A proline in one of the target's loops lay where the binder's first helix and its strands came together, with leucine, tryptophan and isoleucine side chains gathered against its ring. The target was geranylgeranylglyceryl phosphate synthase from Candidatus Thermoplasmatota, and the design was an 83-residue minibinder. All structures and effects described here were computed predictions, plausible but not verified by measurement.

The target sequence was: MTLLDPDKQTAEEAGRLASGAARSGSDAIMIGGSTGVTQEKADATVLAIKSAVSIPTILFPASAANLSRHADALYFMSLLNSRDPRLIVGEQRRAAPLVKKWGLETIPMAYLVIEPGMRAGEVGRADPILRSKPEEAVEYALAAQMLGMRLVYLEAGSGAPEPVPSEMIRAVRAAIDIPLVVGGGIRTAEAAGAVARAGADVVVTGTVVEREKDGEALRRIIEAVKAV

The starting design was: MRKFNVLLKILLAMARSRYGSELEEVYSSDEDSENAVRLLEMRLNPDYYWYVLVDKNGRLIEIRRVRRRDRERFIRRIRRRYR

The two are predicted to dock like this:
Amino acid sequence: MTLLDPDKQTAEEAGRLASGAARSGSDAIMIGGSTGVTQEKADATVLAIKSAVSIPTILFPASAANLSRHADALYFMSLLNSRDPRLIVGEQRRAAPLVKKWGLETIPMAYLVIEPGMRAGEVGRADPILRSKPEEAVEYALAAQMLGMRLVYLEAGSGAPEPVPSEMIRAVRAAIDIPLVVGGGIRTAEAAGAVARAGADVVVTGTVVEREKDGEALRRIIEAVKAV
Amino acid sequence: MRKFNVLLKILLAMARSRYGSELEEVYSSDEDSENAVRLLEMRLNPDYYWYVLVDKNGRLIEIRRVRRRDRERFIRRIRRRYR
């Protein structure tokens, strides 16, 4: 999946980046949102992307205020290792009536911030799971499955120097029976391949798209994941 | 199938690309039931399957990775729950 951030590009630029990602073999576009994203900007971004591609467009918001009814689905995520109850269930509570009114498909997601976490850890007020402690990631993932989450997302943070450790991915993969998503620090085909071989069912990329607009690096990443 | 939800579409695209497998229906309940379901199976490798349970409208009820050795027990459980 390819992650786009409305804070970092215009709606028109998002449409071009999404088109490039789809041509490179990406299976979905995720639309993030942190501080500074308005609903109007989220709507404009979603509409531009949907005009440019036919693959799914999924909201990945930090807050109830950043939703768009035009998206194909919403990652209804809970940051399980947040110190702030608002990021665990509070924003979901605020969003739920509107999401129901819009009939927007929800995908319940357990979102786990792994050290260093970067901006995702800061905005989410996370207590990051240390890279050296795969057992804690396993505990969270098992709890997520028992609570009925549809998938688990291991997040190293956008711009992280390295991906989630392969040992942690393998441990979580072995423990759960639901889909496993991994993102953060994935910049090369080799890194993406390693993450997939360790057991990730879905890989999320964002930083490569922002830095290389012709899609060559992204295409190699996607090919490496799909070759596993 | 216009009834498949977004998560299922993503997982199908990934599984076809990585494993060369397709979803195959292995059980369906009474079509006229309000609780009608279809159980779809995709072989991943010698040891594992994906199972996708959908309602009559194609809405995702459950997705699970199941070990080959647990296949028959899992299918029997679904049949009992969704006649």
């Amino acid at each position: 999946m390819t992650l786009l951030d409305p804070d970092k590009q215009t709606a028109e630029e998002a449409g071009r980046l999404a088109s490039g990602a789809a041509r490179s073999g990406s299976d979905a576009i995720m639309i993030g949102g942190s501080t500074g994203v308005t609903q109007e900007k989220a709507d404009a971004t979603v509409l531009a992307i949907k005009s440019a591609v036919s693959i799914p467009t999924i909201l990945f918001p930090a807050s109830a205020a950043n939703l768009s009814r035009h998206a194909d689905a919403l990652y209804f995520m809970s940051l399980l290792n947040s110190r702030d109850p608002r990021l665990i269930v509070g924003e979901q509570r605020r969003a739920a009536p509107l999401v129901k009114k819009w009939g927007l498909e929800t995908i319940p997601m357990a979102y786990l911030v792994i050290e260093p976490g970067m901006r995702a850890g800061e905005v989410g007020r996370a207590d990051p799971i240390l890279r050296s402690k795969p057992e804690e990631a396993v505990e969270y993932a098992l709890a997520a499955q028992m609570l009925g989450m549809r998938l688990v997302y291991l997040e190293a943070g956008s711009g992280a120097p390295e991906p989630v450790p392969s040992e942690m991915i393998r441990a979580v993969r072995a423990a759960i029976d639901i889909p496993l998503v991994v993102g953060g620090g994935i910049r090369t085909a080799e890194a993406a391949g390693a993450v997939a071989r360790a057991g990730a069912d879905v890989v999320v990329t964002g930083t490569v798209v922002e830095r290389e607009k012709d899609g060559e690096a992204l295409r190699r990443i996607i090919e490496a994941v799909k070759a596993v | 199938m216009r009834k498949f939800n977004v998560l299922l579409k993503i997982l199908l695209a990934m599984a076809r690309s990585r494993y060369g497998s397709e979803l195959e229906e292995v059980y369906s309940s009474d079509e006229d039931s309000e609780n009608a379901v279809r159980l779809l199976e995709m072989r991943l490798n010698p040891d594992y399957y994906w199972y996708v349970l959908v309602d009559k409208n194609g809405r995702l009820i459950e997705i699970r990775r199941v070990r080959r050795r647990d296949r028959e027990r899992f299918i029997r459980r679904i049949r009992r729950r969704y006649r």

Each step introduced one or more swaps into the best design so far, called the template, and was judged against it.

The F4R and E62F variant was predicted to be a stronger binder than the starting design. Phe4, in a binder loop, had made no stable contact, whereas Arg4 grazed the target's Glu105, a plausible match of charges. On the fourth strand, Phe62 only brushed the target's Arg150, as the glutamate had. These faint contacts did not clearly explain the gain, and both swaps entered the template.

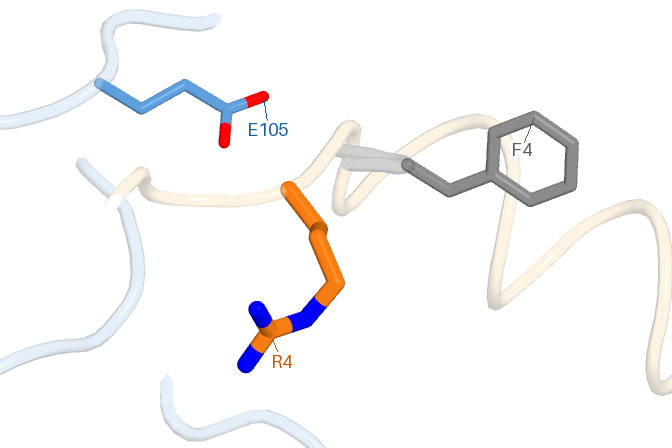
The F4R swap is shown beside target Glu105, with the old side chain in gray, the new one in orange and the target's residues in blue. In every panel, a dashed line is a polar contact in that particular model; the text follows the consensus of the predictions, so the two can differ.

The L11M and I61P variant showed poorer predicted binding and was set aside. In the first helix, Met11 rested on the target's Pro179 just as leucine had. On the fourth strand, however, Pro61 lost the backbone hydrogen bond from Ile61 to the target's Arg150. Proline lacks an amide hydrogen and fits strands poorly, which made it the likelier cause.

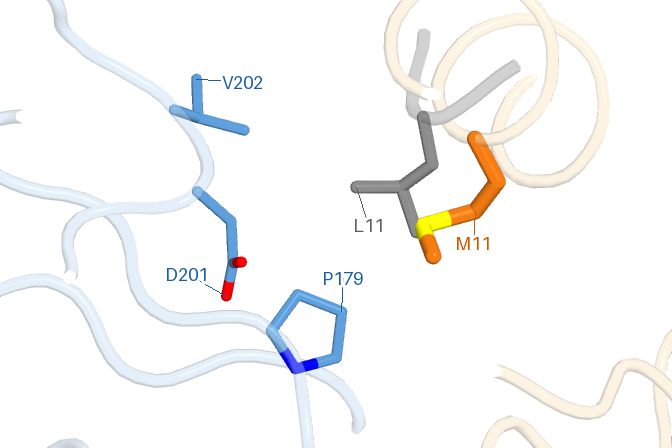
The L11M swap is shown with target Pro179, Asp201 and Val202.

Within the binder, the R4Y, R18K and R65K changes decreased its predicted affinity for the target. Tyr4 gave up the light touch on target Glu105. Lys18, in the first helix, and Lys65, on the fourth strand, lost the arginines' hydrogen bonds to the target backbone at Val225 and Arg173, respectively, although Lys65 gained a salt bridge to target Asp201. Positive charge alone may not have replaced arginine's broad hydrogen-bonding group.

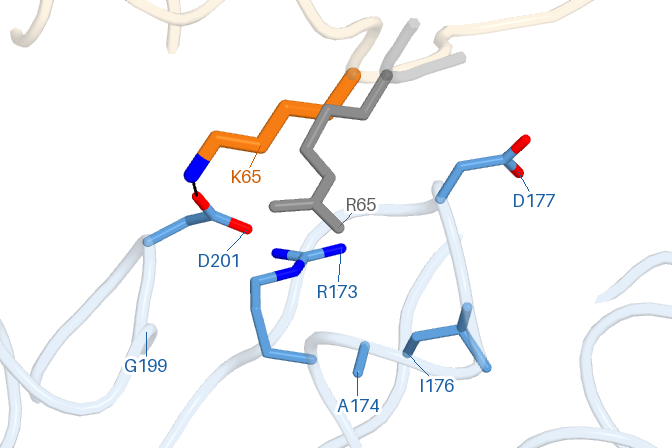
The R65K swap is shown with target Arg173, Asp177 and Asp201.

The K9R, R18I and I61V variant was modelled as a far weaker binder than the template. Arg9 remained at the fringe of the helix's interface, near target Pro56, and Val61 preserved the backbone bond to target Arg150. Ile18 still leaned on target Lys226 but lost Val228 and the hydrogen bond to Val225, suggesting that this position needed a long, polar side chain.

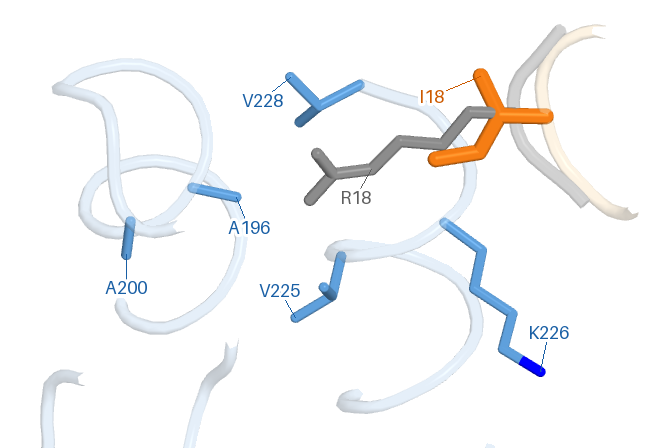
The R18I swap appears beside target Val225, Lys226 and Val228.

The I63V variant showed poorer computed binding. On the fourth strand, Ile63 had skimmed the target's Asp177, Ile178 and Pro179, and valine did likewise while also brushing Arg150. Farther away, binder Met14 left target Lys226. The local contacts offered little explanation, though removing a methylene group may have loosened the packing around the strand.

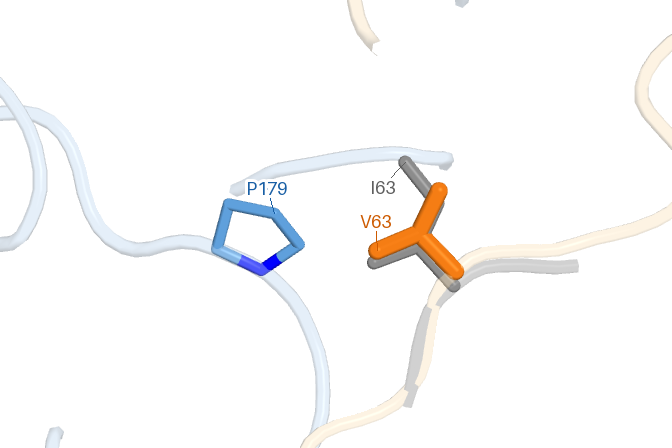
The I63V swap is drawn next to target Pro179.

Within the binder, the W50F change did not appreciably alter predicted affinity, and the template kept its tryptophan. From the third strand, Trp50 had covered the target's Ile178, Pro179 and Asp201. Phenylalanine lost Ile178 but held the others, so a smaller aromatic ring appeared adequate in this setting.

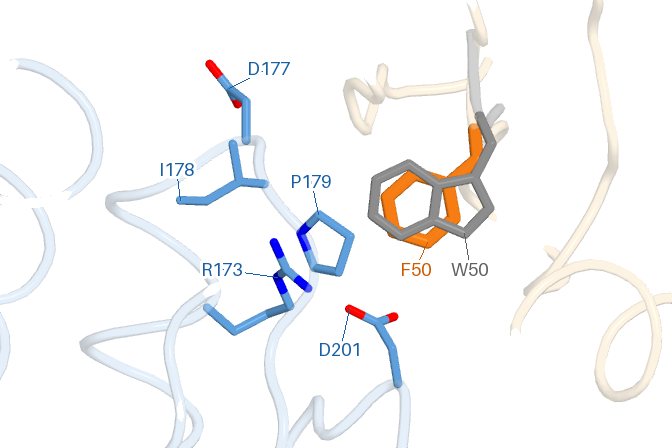
The W50F swap is shown with target Ile178, Pro179 and Asp201.

The K3R, L7E and F62Y variant was predicted to be a weaker binder than the template. Leu7, in the first helix, had lain against target Ile107, Arg150 and Leu151. Glu7 lost Leu151 but formed a salt bridge with Arg150 and a backbone hydrogen bond to target Glu105, whose like charge lay close by. The binder's loop residue Arg3 bonded to the backbone of target Ala71, while Tyr62 remained peripheral. Packing also shifted along the helix, and the decline could not be assigned to any one swap.

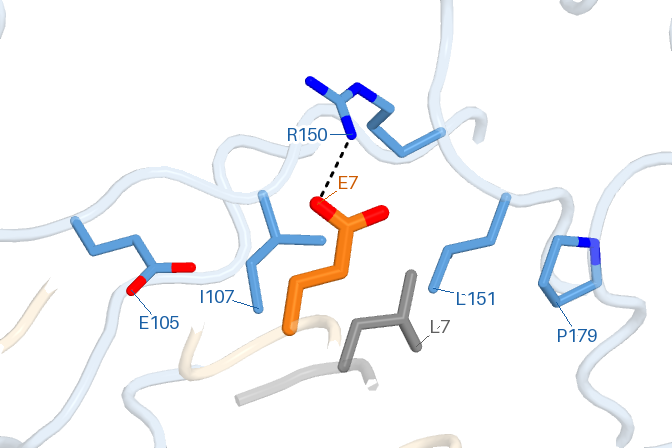
The L7E swap appears among target Glu105, Ile107, Arg150 and Leu151.

The Y19I, R64H and R65T variant showed much poorer predicted binding, and could not be placed reliably on the target. In the template, the helix residue Tyr19 had only grazed target Val228, but the strand residue Arg64 had lain across target Asp177 and Ile178, and Arg65 had hydrogen-bonded to the target backbone at Arg173 and Asp177. Shortening both arginines probably undermined the hold on this edge of the site.

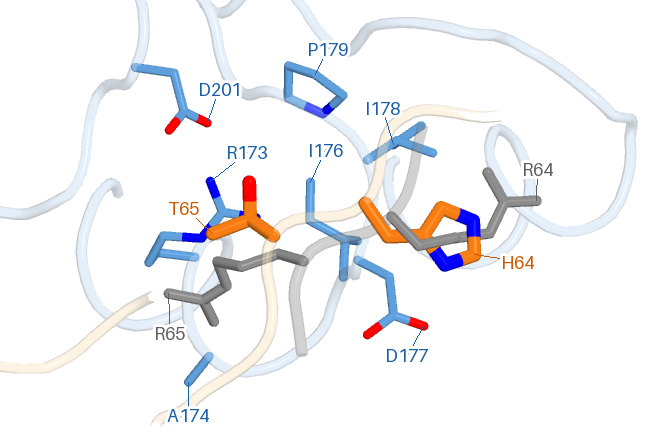
The R65T and R64H swaps are shown with target Arg173, Asp177 and Ile178.

Together, the I10F, R18S and I61V changes sharply decreased the binder's expected affinity, leaving no trustworthy bound arrangement. Ile10 had sat against target Ala28 on the helix face, where phenylalanine may have been too bulky. Serine was presumably too short to reproduce the reach of Arg18 toward target Val225, Lys226 and Val228. A contribution from Val61 could not be excluded.

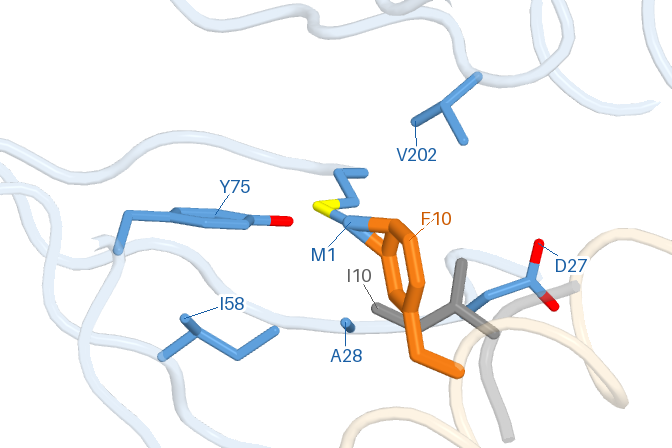
The I10F swap is drawn among target Ala28, Ile58 and Tyr75.

The A13I and M14L variant was computed to be a far weaker binder than the template, and its position on the target was uncertain. These helix neighbours had rested on the target's Asp27 and Lys226, respectively. Branched side chains in place of a small alanine and a flexible methionine may have kept the helix from settling.

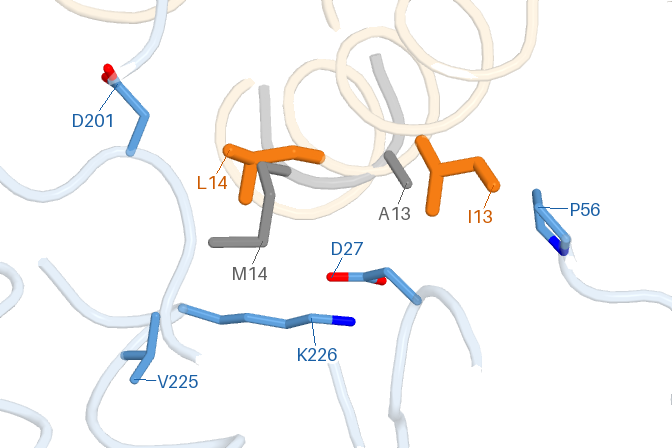
The M14L and A13I swaps are shown with target Asp27, Asp201 and Lys226.

The W50L variant showed much poorer modelled binding, with no dependable structure for the complex. This step isolated the residue that had covered target Ile178, Pro179 and Asp201. Since phenylalanine had been tolerated, hydrophobicity alone seemed insufficient, and a flat aromatic face, which commonly stacks well on proline, was probably required.

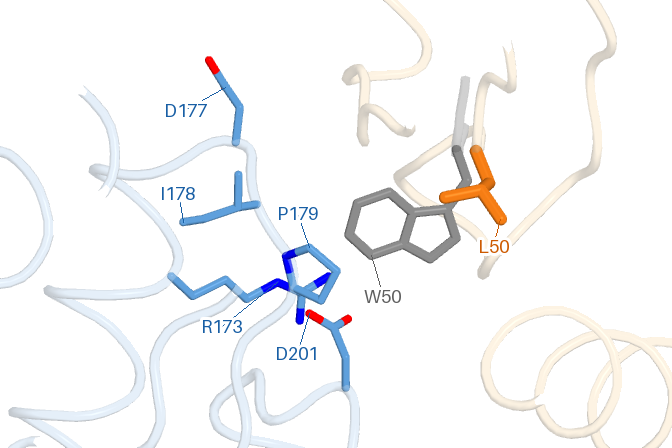
The W50L swap appears beside target Ile178, Pro179 and Asp201.

Within the binder, the R4K, I63L and R65E changes greatly decreased predicted affinity, and no binding mode could be assigned with confidence. Arg4 and Ile63 had made only glancing contacts, whereas Arg65 had been closely engaged with target Arg173 and Asp177. Glutamate could not donate arginine's side-chain hydrogen bonds and may have been repelled by Asp177, although position 63 had also proved sensitive.

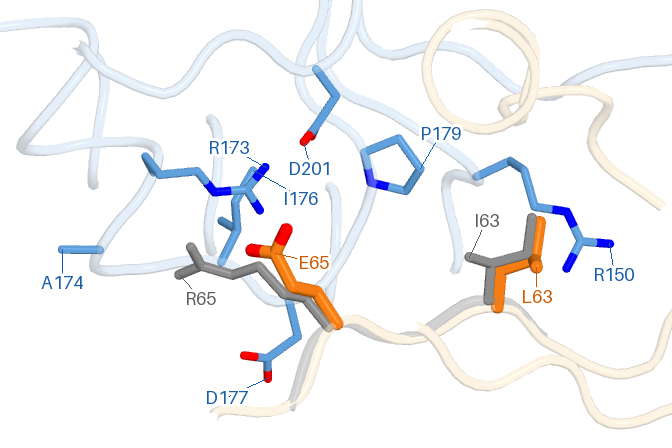
The R65E and I63L swaps are overlaid on the template's pose, near target Arg173, Asp177 and Pro179.

The L44E and W50S variant was predicted to be a far weaker binder than the template and lacked a reliable placement. Serine removed the ring lying over target Pro179, consistent with the need for an aromatic residue. On the second strand, glutamate replaced a leucine that had skimmed target Asp201, possibly adding charge repulsion.

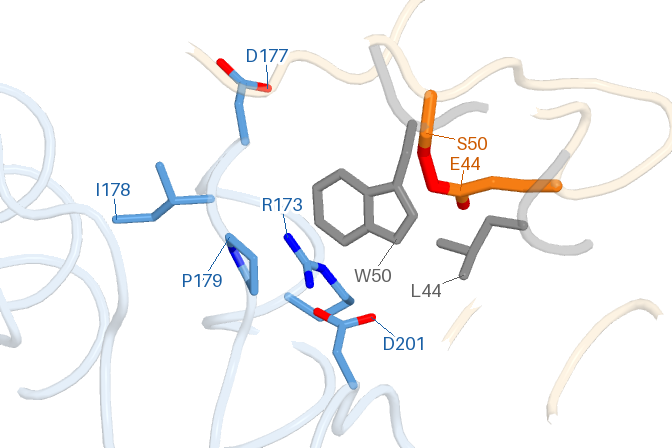
The W50S and L44E swaps are shown with target Ile178, Pro179 and Asp201.

The M14F variant showed poorer predicted binding. Phe14 retained methionine's contact with target Lys226 and added Asp201 and Val225, while binder Arg18 moved its hydrogen bond from the target backbone at Val225 to Val228. Broader contact thus brought no benefit, perhaps because the rigid ring disturbed the seating of the helix.

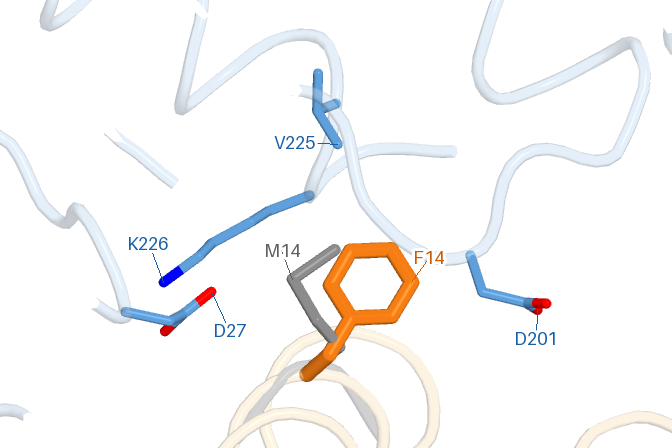
The M14F swap is drawn with target Asp201, Val225 and Lys226.

Within the binder, the L7W change left its computed affinity about the same and was not retained. Tryptophan kept target Ile107 and Leu151, exchanged Arg150 for Tyr75 and Pro179, and made a backbone hydrogen bond to Glu105. There was apparently room for a large side chain here, but no net advantage in filling it.

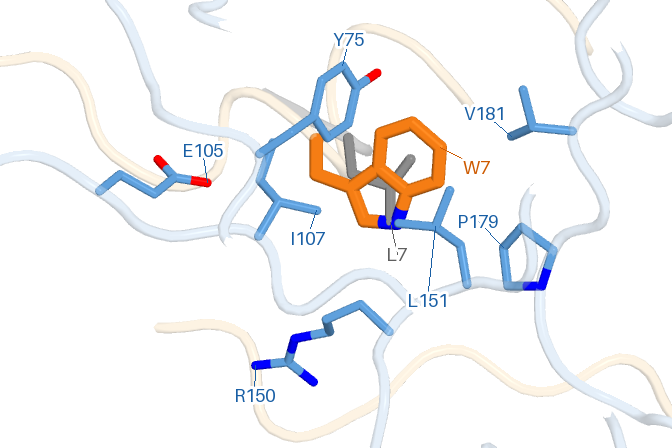
The L7W swap appears among target Tyr75, Ile107, Leu151 and Pro179.

The L7E, L44I and L60V variant was modelled as a stronger binder than the template, and replaced it. Glu7 again formed a salt bridge with target Arg150 and a backbone bond to Glu105. In a binder loop, Val60 made a backbone hydrogen bond to that same arginine, where leucine had simply lain against it, while Ile44 withdrew from target Asp201. Binder Ser17 also gained a hydrogen bond to target Asp27. Because L7E had earlier appeared in a less favorable variant, the accompanying swaps evidently mattered.

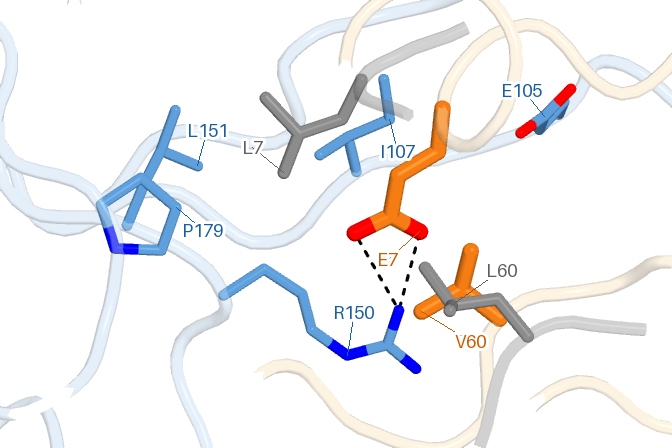
The L7E and L60V swaps are shown with target Glu105, Ile107 and Arg150.

The W50F variant of this new template showed much better predicted binding and was carried forward. Trp50 had now been lying on target Asp177, Ile178 and Pro179, and Phe50 exchanged Asp177 for Asp201. At the binder's amino terminus, Met1 gained a backbone hydrogen bond to target Lys50 and Arg2 settled against target His70 and Ala71, although binder Ile61 lost its bond to Arg150. The same swap had previously been neutral, so its value depended on the preceding step, perhaps because the smaller ring let the altered binder sit differently.

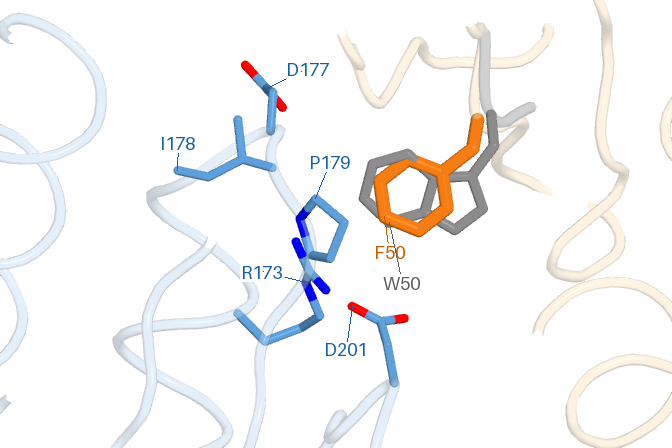
The W50F swap is drawn with target Asp177, Ile178, Pro179 and Asp201.

Within the binder, the R4L, E7Q and I10Q changes greatly decreased its expected affinity. Leu4 lost touch with target Glu105, and Gln7 kept its packing and backbone bond but forfeited the salt bridge to target Arg150. Gln10 traded nonpolar contact with the target's Met1 and Ile58 for a hydrogen bond to Tyr75. The binder's new amino-terminal contacts also disappeared. Both the lost charge pair and a polar group in a hydrophobic patch were plausible causes.

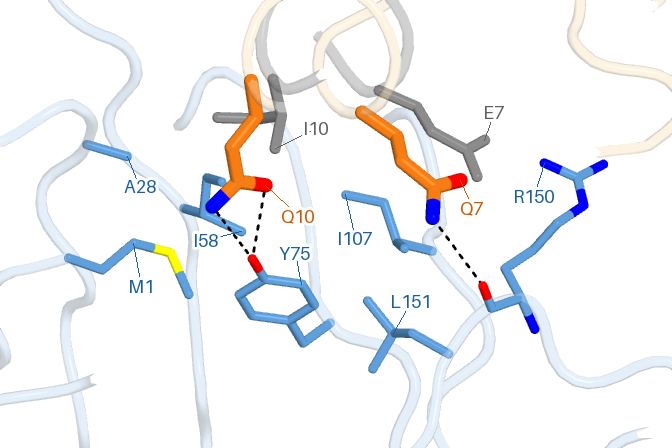
The E7Q and I10Q swaps are shown with target Met1, Ile58, Tyr75 and Arg150.

The best design overall carried F4R, L7E, L44I, W50F, L60V and E62F. It was predicted to bind far better than the starting design, through a confidently modelled interface.

Its sequence was: MRKRNVELKILLAMARSRYGSELEEVYSSDEDSENAVRLLEMRINPDYYFYVLVDKNGRVIFIRRVRRRDRERFIRRIRRRYR

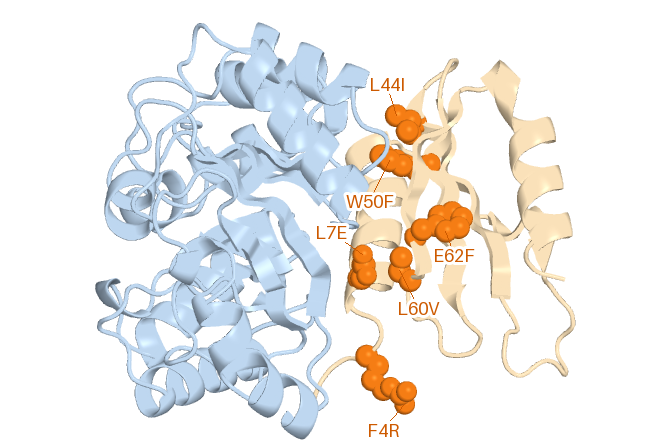
The whole final complex is shown with the target in pale blue, the binder in pale orange and the side chains that differ from the start as orange spheres.

Taken together, the predictions favored an interface carried by the binder's first helix and its third and fourth strands. On the helix, they favored nonpolar Val6 and Ile10 against target Ile58, a small Ala13, a flexible Met14 and an Arg18 long enough to hydrogen-bond to the target backbone. Position 7 accepted varied side chains, and in the best design its glutamate joined Val60 in engaging target Arg150. On the strands, the preference was for an aromatic ring at position 50 over target Pro179, phenylalanine in the final context, supported by Ile63 and by Arg64 and Arg65 along target Asp177.

The single swaps argued most directly against a non-aromatic residue at binder position 50, a shorter one at 63 and a rigid ring at 14. Less certainly, since the swaps came in groups, the predictions also disfavored replacing Arg18 or Arg65, putting proline at 61, and introducing bulk at 13 or a bulky or polar side chain at 10.